Mutations in a minibinder against a CheX-like domain protein

The target was the chemotaxis phosphatase CheX-like domain-containing protein from the PVC group.

Target sequence: MTEETTDAFIRLAHEMVIESTDQAYQMMLGGMPKELETLPVPDGFQDKVYDFLGTIQATGERSIQLSLGLDEEPLKALCGIMMGAEMDDETILMGCQQELLNIILGGTIGALSQLVSLKLQVPRMEKTAKHPFSPSKSFAQILSFTSDRVHLEFLLAVTHEKN

Starting minibinder: HKLTKKEIIIAIFAAYYPRLYSILKFLKNLAKKHPDGEGGIEIIIERFFKFLARKAGVTDEEDREFIRELFDQFLEDFDSQ

Predicted starting complex, target first:
Amino acid sequence: MTEETTDAFIRLAHEMVIESTDQAYQMMLGGMPKELETLPVPDGFQDKVYDFLGTIQATGERSIQLSLGLDEEPLKALCGIMMGAEMDDETILMGCQQELLNIILGGTIGALSQLVSLKLQVPRMEKTAKHPFSPSKSFAQILSFTSDRVHLEFLLAVTHEKN
Amino acid sequence: HKLTKKEIIIAIFAAYYPRLYSILKFLKNLAKKHPDGEGGIEIIIERFFKFLARKAGVTDEEDREFIRELFDQFLEDFDSQ
Repeated sequence: MTEETTDAFIRLAHEMVIESTDQAYQMMLGGMPKELETLPVPDGFQDKVYDFLGTIQATGERSIQLSLGLDEEPLKALCGIMMGAEMDDETILMGCQQELLNIILGGTIGALSQLVSLKLQVPRMEKTAKHPFSPSKSFAQILSFTSDRVHLEFLLAVTHEKN
Repeated sequence: HKLTKKEIIIAIFAAYYPRLYSILKFLKNLAKKHPDGEGGIEIIIERFFKFLARKAGVTDEEDREFIRELFDQFLEDFDSQ
């Protein structure tokens, strides 16, 4: 079996999410990430529990799901960069995580709009949760962004082509 | 016939306008509840300016001034709500 027969939509969606995430990083967090890469999902990834797990979907004939898990201290750091001030209110912290996801996937579906019609759903937040991931229904990768100030690991999942 | 630099700047601004609006609306609502968050609005505006200038390949002051005019007009409309 070879991944070269993987659906062209999956490759394009990954490229657009990567571009949109880089843009969101510049707009909301400032500067450029020093390292930006796509990684296979490691063994045991599904078992990791985060203090805060945000998920957003874009749905249509195909679906794109993006999720971000952060423990409390990394999330406070992220929000501090976004706001220019320390924040410790849980509602504010979750709102920052949701807005980052909304901007990334919103930009992604905007970039794809001439090829496919996808509807952006409202972001969801869960506490003490794991990434939602179903390998039988979707192709997934880790999108890793690293800079001096933050390290973000997203799970990006795209549904397989319909028969 | 090629697009002028100003036409390119306008097109890029229009493409990112919904994201700017969304982020600023989020921050404005947040600042109502937590006044210490008001500094984030200025920070995001500066980051967007730098991002747009970089994306458009703007290096001279005339084109930077044009970007400022677009932001000033946007902020005037945004603040009137």

Every structure and outcome described here came from computational prediction, and binding was never measured.

Trial 1. F51E put a carboxylate on the binder's second helix, where a phenyl ring had rested against the target's Q23, Q26 and M27. The variant ranked far lower than the starting design and was dropped. It had no reliable predicted placement on the target. Glutamate probably could not replace the ring's broad nonpolar face, and a charge is costly to bury beside methionine.

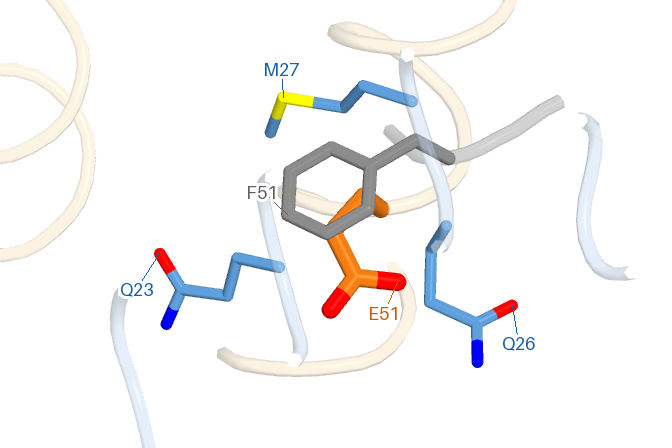
F51E beside the target's Q23, Q26 and M27, with the old side chain gray, the new one orange and target residues blue, as in all the close-ups. Here and below, any dashes link polar atoms that lie close in one sampled model; only those that persist from model to model count as bonds in the text.

Trial 2. F48I exchanged another second-helix ring, which touched the target's M27, for a branched aliphatic side chain. This ranked higher and became the working design. I48 kept the contact, while the binder's I23 also reached M27 and its R47 gained a hydrogen bond to the backbone of target M82. The smaller residue may have let its neighbours settle closer to the target.

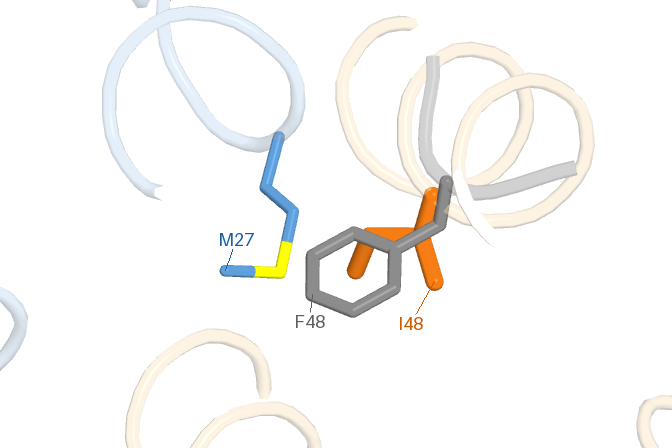
F48I with the target's M27.

Trial 3. F26L, I44V and F51Y were made together. On the first helix, F26 had lain against the target's G95, C96 and E99; on the second, I44 had touched target M28, and F51 had covered Q23, Q26 and M27. The variant scored far below the working design and was discarded. Its docking was too uncertain to interpret. Trimming nonpolar side chains or adding a hydroxyl could each have spoiled the fit.

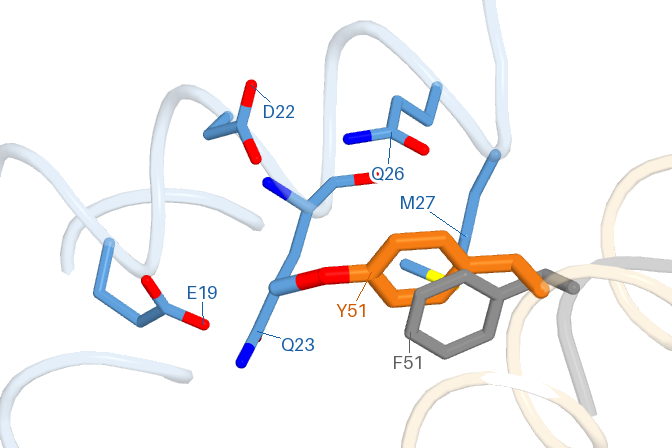
F51Y among the target's E19, D22, Q23, Q26 and M27.

Trial 4. This trial combined L27M, D36E and F51I. The binder's L27 had contacted target M83, D36 had grazed target M87, and F51 had faced the Q23, Q26 and M27 patch. The combination ranked much worse and was not kept. No dependable complex emerged. Loss of the flat ring at position 51 was a plausible cause, given trial 1, but the other mutations may have contributed.

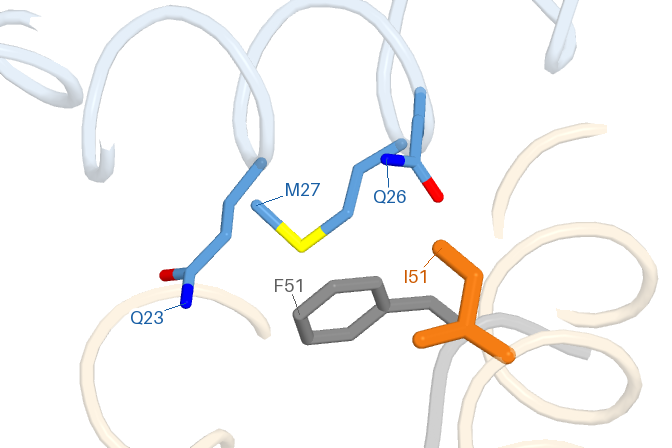
F51I against the target's Q23, Q26 and M27.

Trial 5. I43T and R47I altered the middle of the second helix. I43 had touched the target's G84, while R47 had stretched along target M27, M28, L29 and G30 and hydrogen-bonded to the backbone of M28, I81 and M82. The pair ranked far lower and was set aside. The binder's position could not be predicted with confidence. Isoleucine has neither arginine's reach nor its side-chain donors, a likely explanation, although I43T was not tested separately.

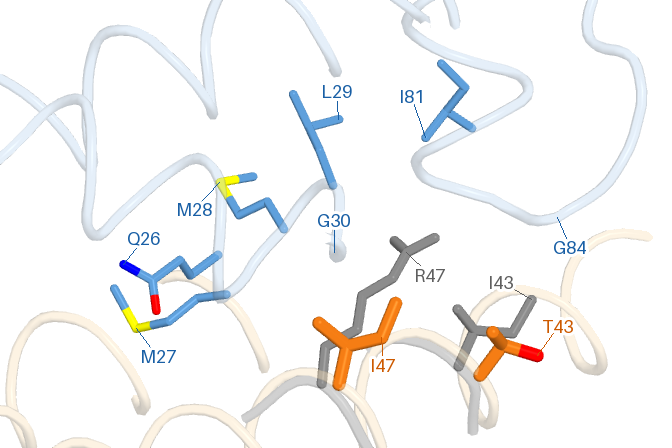
R47I and I43T, laid onto the earlier design's pose, near the target's Q26 to G30, I81 and G84.

Trial 6. F26Y added a hydroxyl to the binder ring that lay over the target's G95, C96 and E99. The variant scored far below the working design, which stayed unchanged. The prediction no longer settled on a trustworthy binding position. Glycine lets a ring lie close to a helix, and such a snug site may have offered the hydroxyl neither room nor a partner.

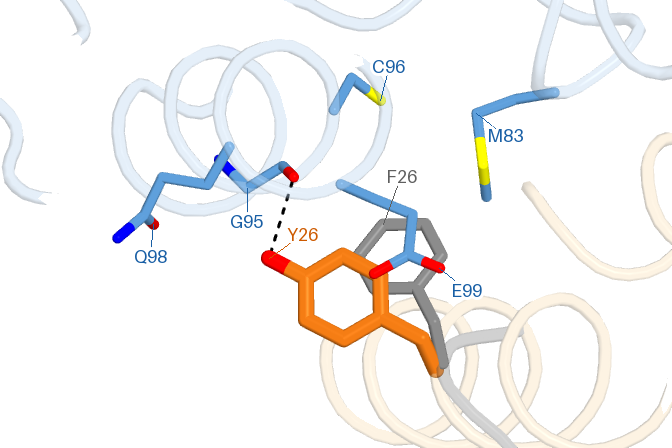
F26Y beside the target's M83, G95, C96, Q98 and E99.

Trial 7. S22I, I23V and L30F all fell on the first helix. S22 had hydrogen-bonded to the target's E99 and N102, I23 had touched target M27, M28 and I103, and L30 had met M83 and I92. Together they ranked far worse and were abandoned. With no credible arrangement to inspect, the lost hydroxyl at 22, the shorter residue at 23 and the added bulk at 30 all remained possible causes.

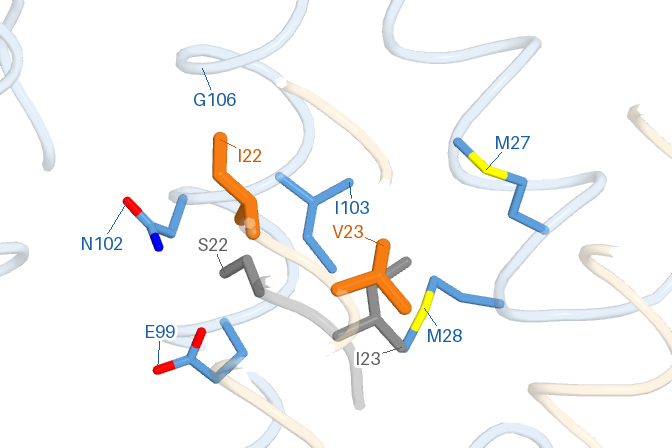
I23V and S22I near the target's M27, M28, E99, N102, I103 and G106.

Trial 8. R19Q, I43L and R47N came next. The binder's R19 had hydrogen-bonded to target Q23 and lain along I103 and G107, I43 had touched G84, and R47 had bonded to the backbone of M28, I81 and M82. This variant ranked much lower and was rejected. On the target, Q19 touched only M27, L43 brushed I81, M82 and G84, and N47 met only G30. Both amides seemed too short to maintain the arginines' hydrogen bonds, though their separate costs were unclear.

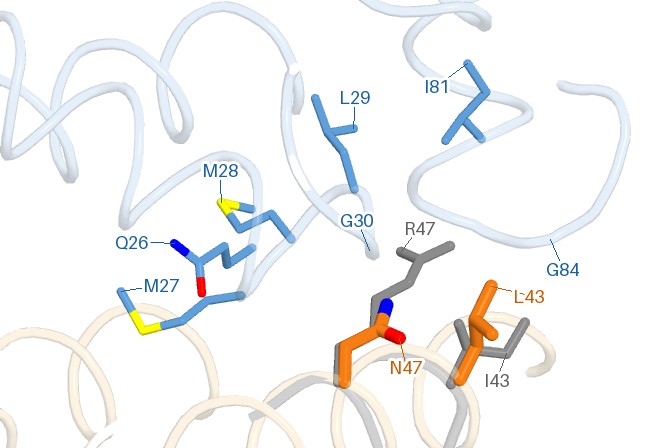
R47N and I43L with the target's Q26 to G30, I81 and G84.

Trial 9. D36E and G40A each added a carbon near the start of the second helix. D36 had lightly contacted the target's M87, and G40 had shared a backbone hydrogen bond with target M83. The variant ranked about level with the working design and was not adopted. E36 leaned on M87 and I92 but approached the target's D89, while A40 exchanged the hydrogen bond for nonpolar contact with M83. Charge repulsion may have offset the extra contact.

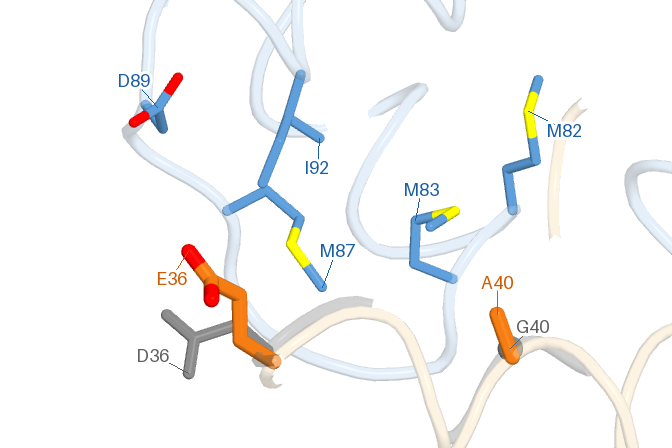
D36E and G40A near the target's M82, M83, M87, D89 and I92.

Trial 10. I48L moved the branch point of a binder side chain that touched the target's M27. The ranking was essentially unchanged, and isoleucine stayed. L48 still met M27, although the binder's R47 no longer did. The site appeared to accept either aliphatic shape.

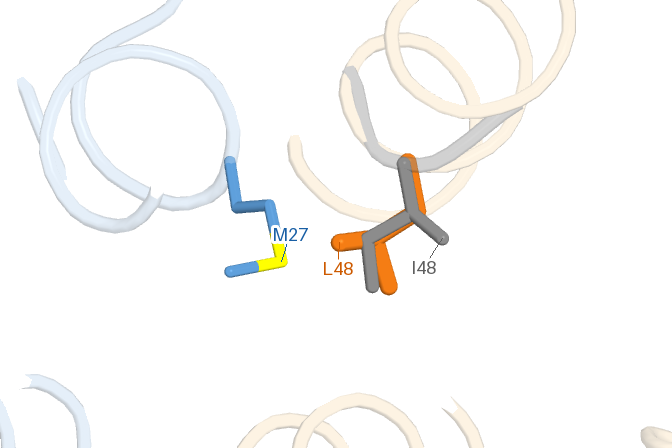
I48L with the target's M27.

Trial 11. I43L made the same exchange where the binder rested on the target's G84. It scored on a par with the working design and was not retained. L43 made only glancing contact with target I81, M82, M83 and G84, suggesting that this side chain alone contributed little to the interface.

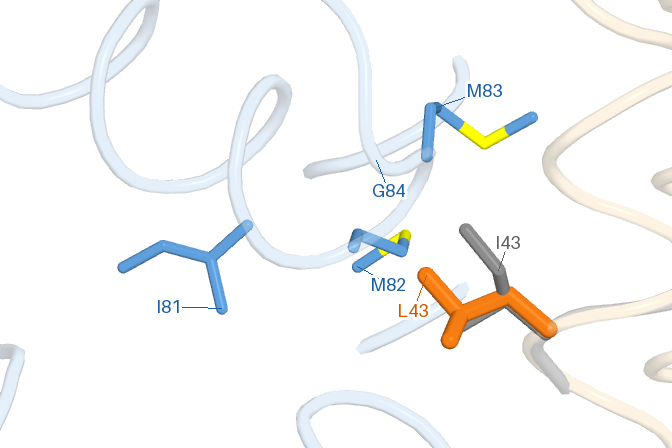
I43L beside the target's I81 to G84.

Trial 12. F26S and D36Y removed one ring and introduced another. F26 had covered the target's G95, C96 and E99, and D36 had skimmed M87. The result ranked far lower and was dropped. S26 hydrogen-bonded to target E99 and touched I103 but left G95 and C96, while Y36 only brushed M83, A85 and M87. The binder's R19 left G107 and gained bonds to target S20 and the I103 backbone, while its Y16 and S22 lost their bonds to Q23 and E99, respectively. New polar contacts apparently could not replace the ring's fit, although D36Y may have shared the blame.

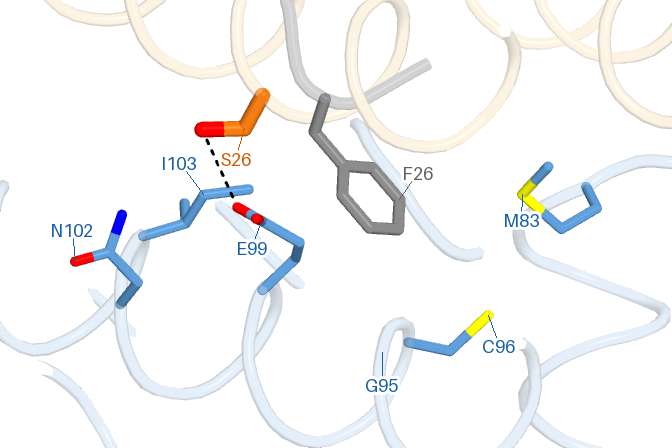
F26S among the target's M83, G95, C96, E99, N102 and I103.

Trial 13. G40A and I43L were paired, at positions that had supplied the backbone bond to target M83 and the contact with G84. The pair scored above the working design and replaced it. A40 rested against M83, and L43 lightly touched I81 through G84. The binder's H34 and D36 gained contacts with target M87 and A85, respectively, while R47 lost M27. Alanine favors helices more than glycine does and may have helped seat this region against the target loop. Neither mutation had helped in its earlier trials, so the gain may have required both.

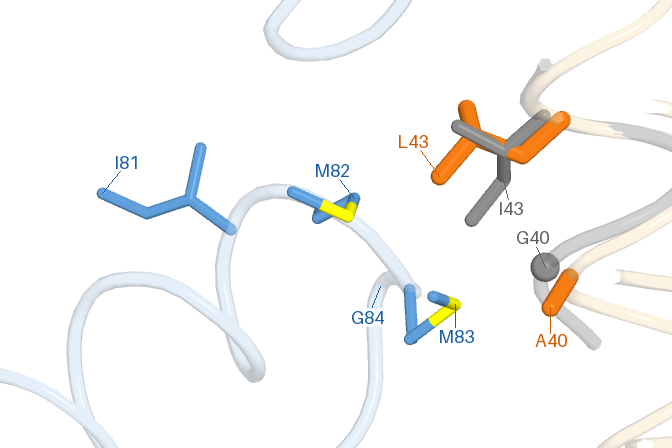
I43L and G40A along the target's I81 to G84.

Trial 14. R47N was tested alone. The binder's arginine had lain along target M28, L29 and G30 while bonding to the backbone of M28, I81 and M82. The mutation ranked far worse, and arginine was retained. N47 touched only G30. Asparagine can donate hydrogen bonds, but it was probably too short to bridge these separate stretches of target backbone.

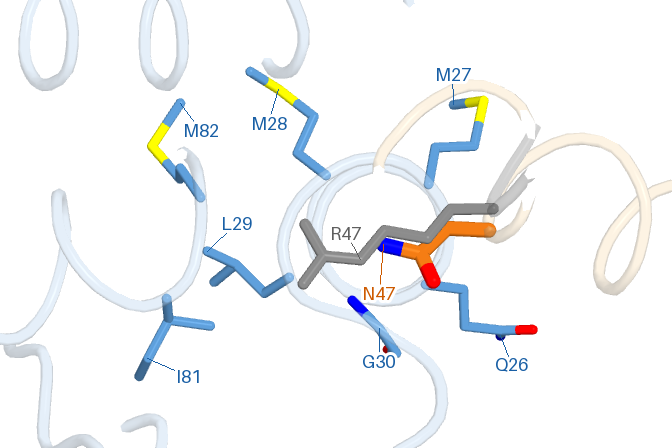
R47N with the target's Q26 to G30, I81 and M82.

Trial 15. G37A and E42A accompanied R47N on the second helix. G37 and E42 had made no persistent target contact, whereas R47 had linked the target's M28 to I81 and M82. The variant scored far below the working design and was discarded. Its placement was unreliable, and the alanines evidently did not compensate for the missing arginine.

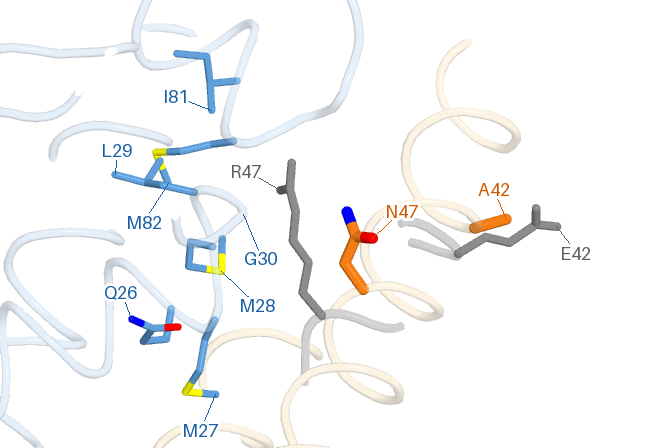
R47N and E42A, with the target's Q26 to G30, I81 and M82.

Trial 16. Y16F, L30V and K50N were introduced together. The binder's Y16 had touched and hydrogen-bonded to target Q23, L30 had contacted M83 and I92, and K50 had had no lasting partner on the target. This variant ranked better and became the working design. F16 gave up the hydrogen bond but lay against both Q23 and M27, V30 kept leucine's partners, and N50 stayed clear of the target. Added nonpolar contact at position 16 may have helped, but no mutation could be credited individually.

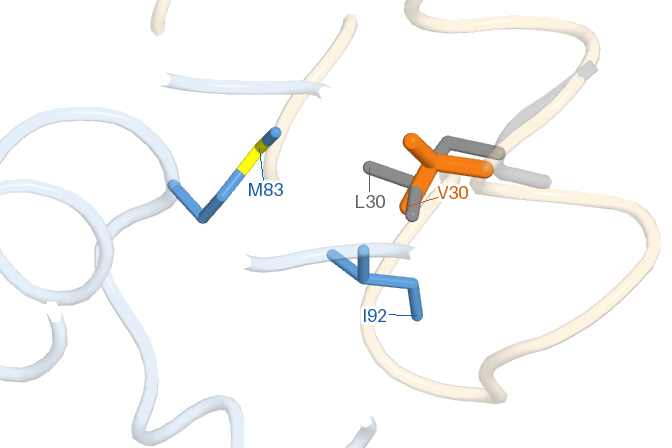
L30V beside the target's M83 and I92.

Trial 17. L20A was combined with R47N. The first-helix L20 had just grazed the target's M27, and R47 had held its backbone bonds to M28, I81 and M82. The design ranked much lower and was not kept. A20 had no consistent target contact, and N47 merely brushed Q26, M27 and G30. The binder also lost the bond from S22 to target N102, the bond from its I23 backbone to E99, and the contact of F26 with M83. As trial 14 suggested, the arginine's loss could have been enough to explain the drop.

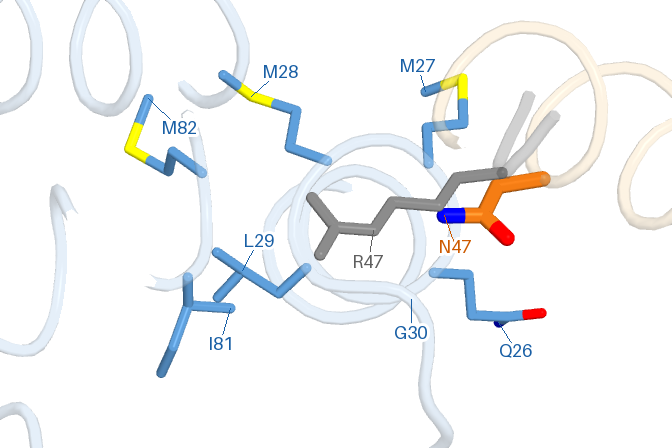
R47N near the target's Q26 to G30, I81 and M82.

Trial 18. D36E was paired with R47N. D36 had rested on the target's A85, and R47 had bridged the backbone of M28, I81 and M82. The variant ranked far lower, leaving the working design in place. E36 kept A85, but N47 only skimmed Q26, M27 and G30. The binder's H34 gained a hydrogen bond to target D89, and its I23 reached M27, while the I23 backbone bond to E99 and the F26 contact with M83 disappeared. These gains apparently could not offset the lost arginine bridge.

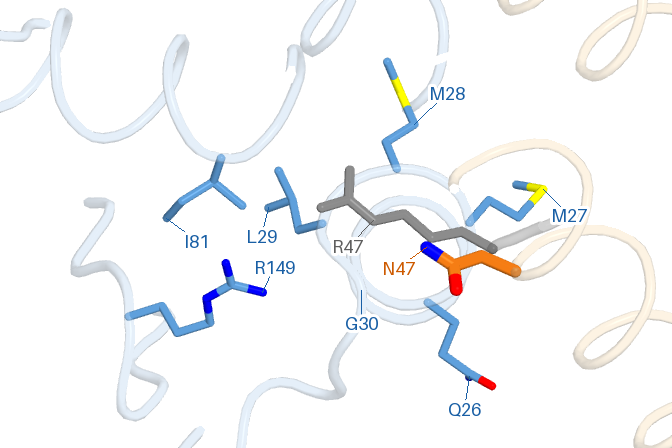
R47N with the target's Q26 to G30, I81 and R149.

The best design was that of trial 16, carrying Y16F, L30V, G40A, I43L, F48I and K50N. It ranked far higher than the starting design, and its interface was predicted with confidence.

Final minibinder: HKLTKKEIIIAIFAAFYPRLYSILKFLKNVAKKHPDGEGAIELIIERIFNFLARKAGVTDEEDREFIRELFDQFLEDFDSQ

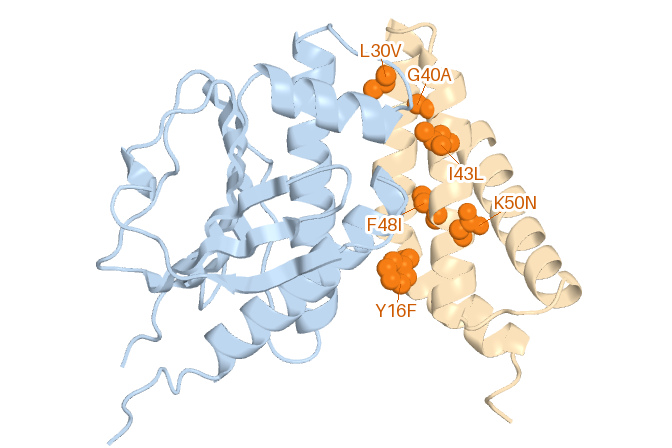
The final complex, with the target pale blue, the binder pale orange and side chains that differ from the start shown as orange spheres.

The predictions favored a binder that covered the target's methionine-rich surface with closely fitted nonpolar side chains and secured it with well-placed hydrogen bonds. The clearest preferences were for R47, long enough to bond to the backbone of target M28, I81 and M82; F26, lying over M83, G95, C96 and E99; and F51, covering Q23, Q26 and M27. Every variant that replaced one of these ranked far lower, and each position had a single mutation that showed the effect.

Around them, the predictions favored isoleucine or leucine over phenylalanine at binder position 48, against target M27, and the pairing of A40 with L43 beside target M83 and G84. The binder's F16, I23, L27, V30 and I44 completed the nonpolar face, while its R19, S22 and R54 offered hydrogen bonds to target Q23, to E99 and N102, and to Q26, respectively. None of these latter positions was tested alone, so their requirements were less certain. The changes to avoid were a short side chain at 47, a negative charge at 51, and even an added hydroxyl at 26.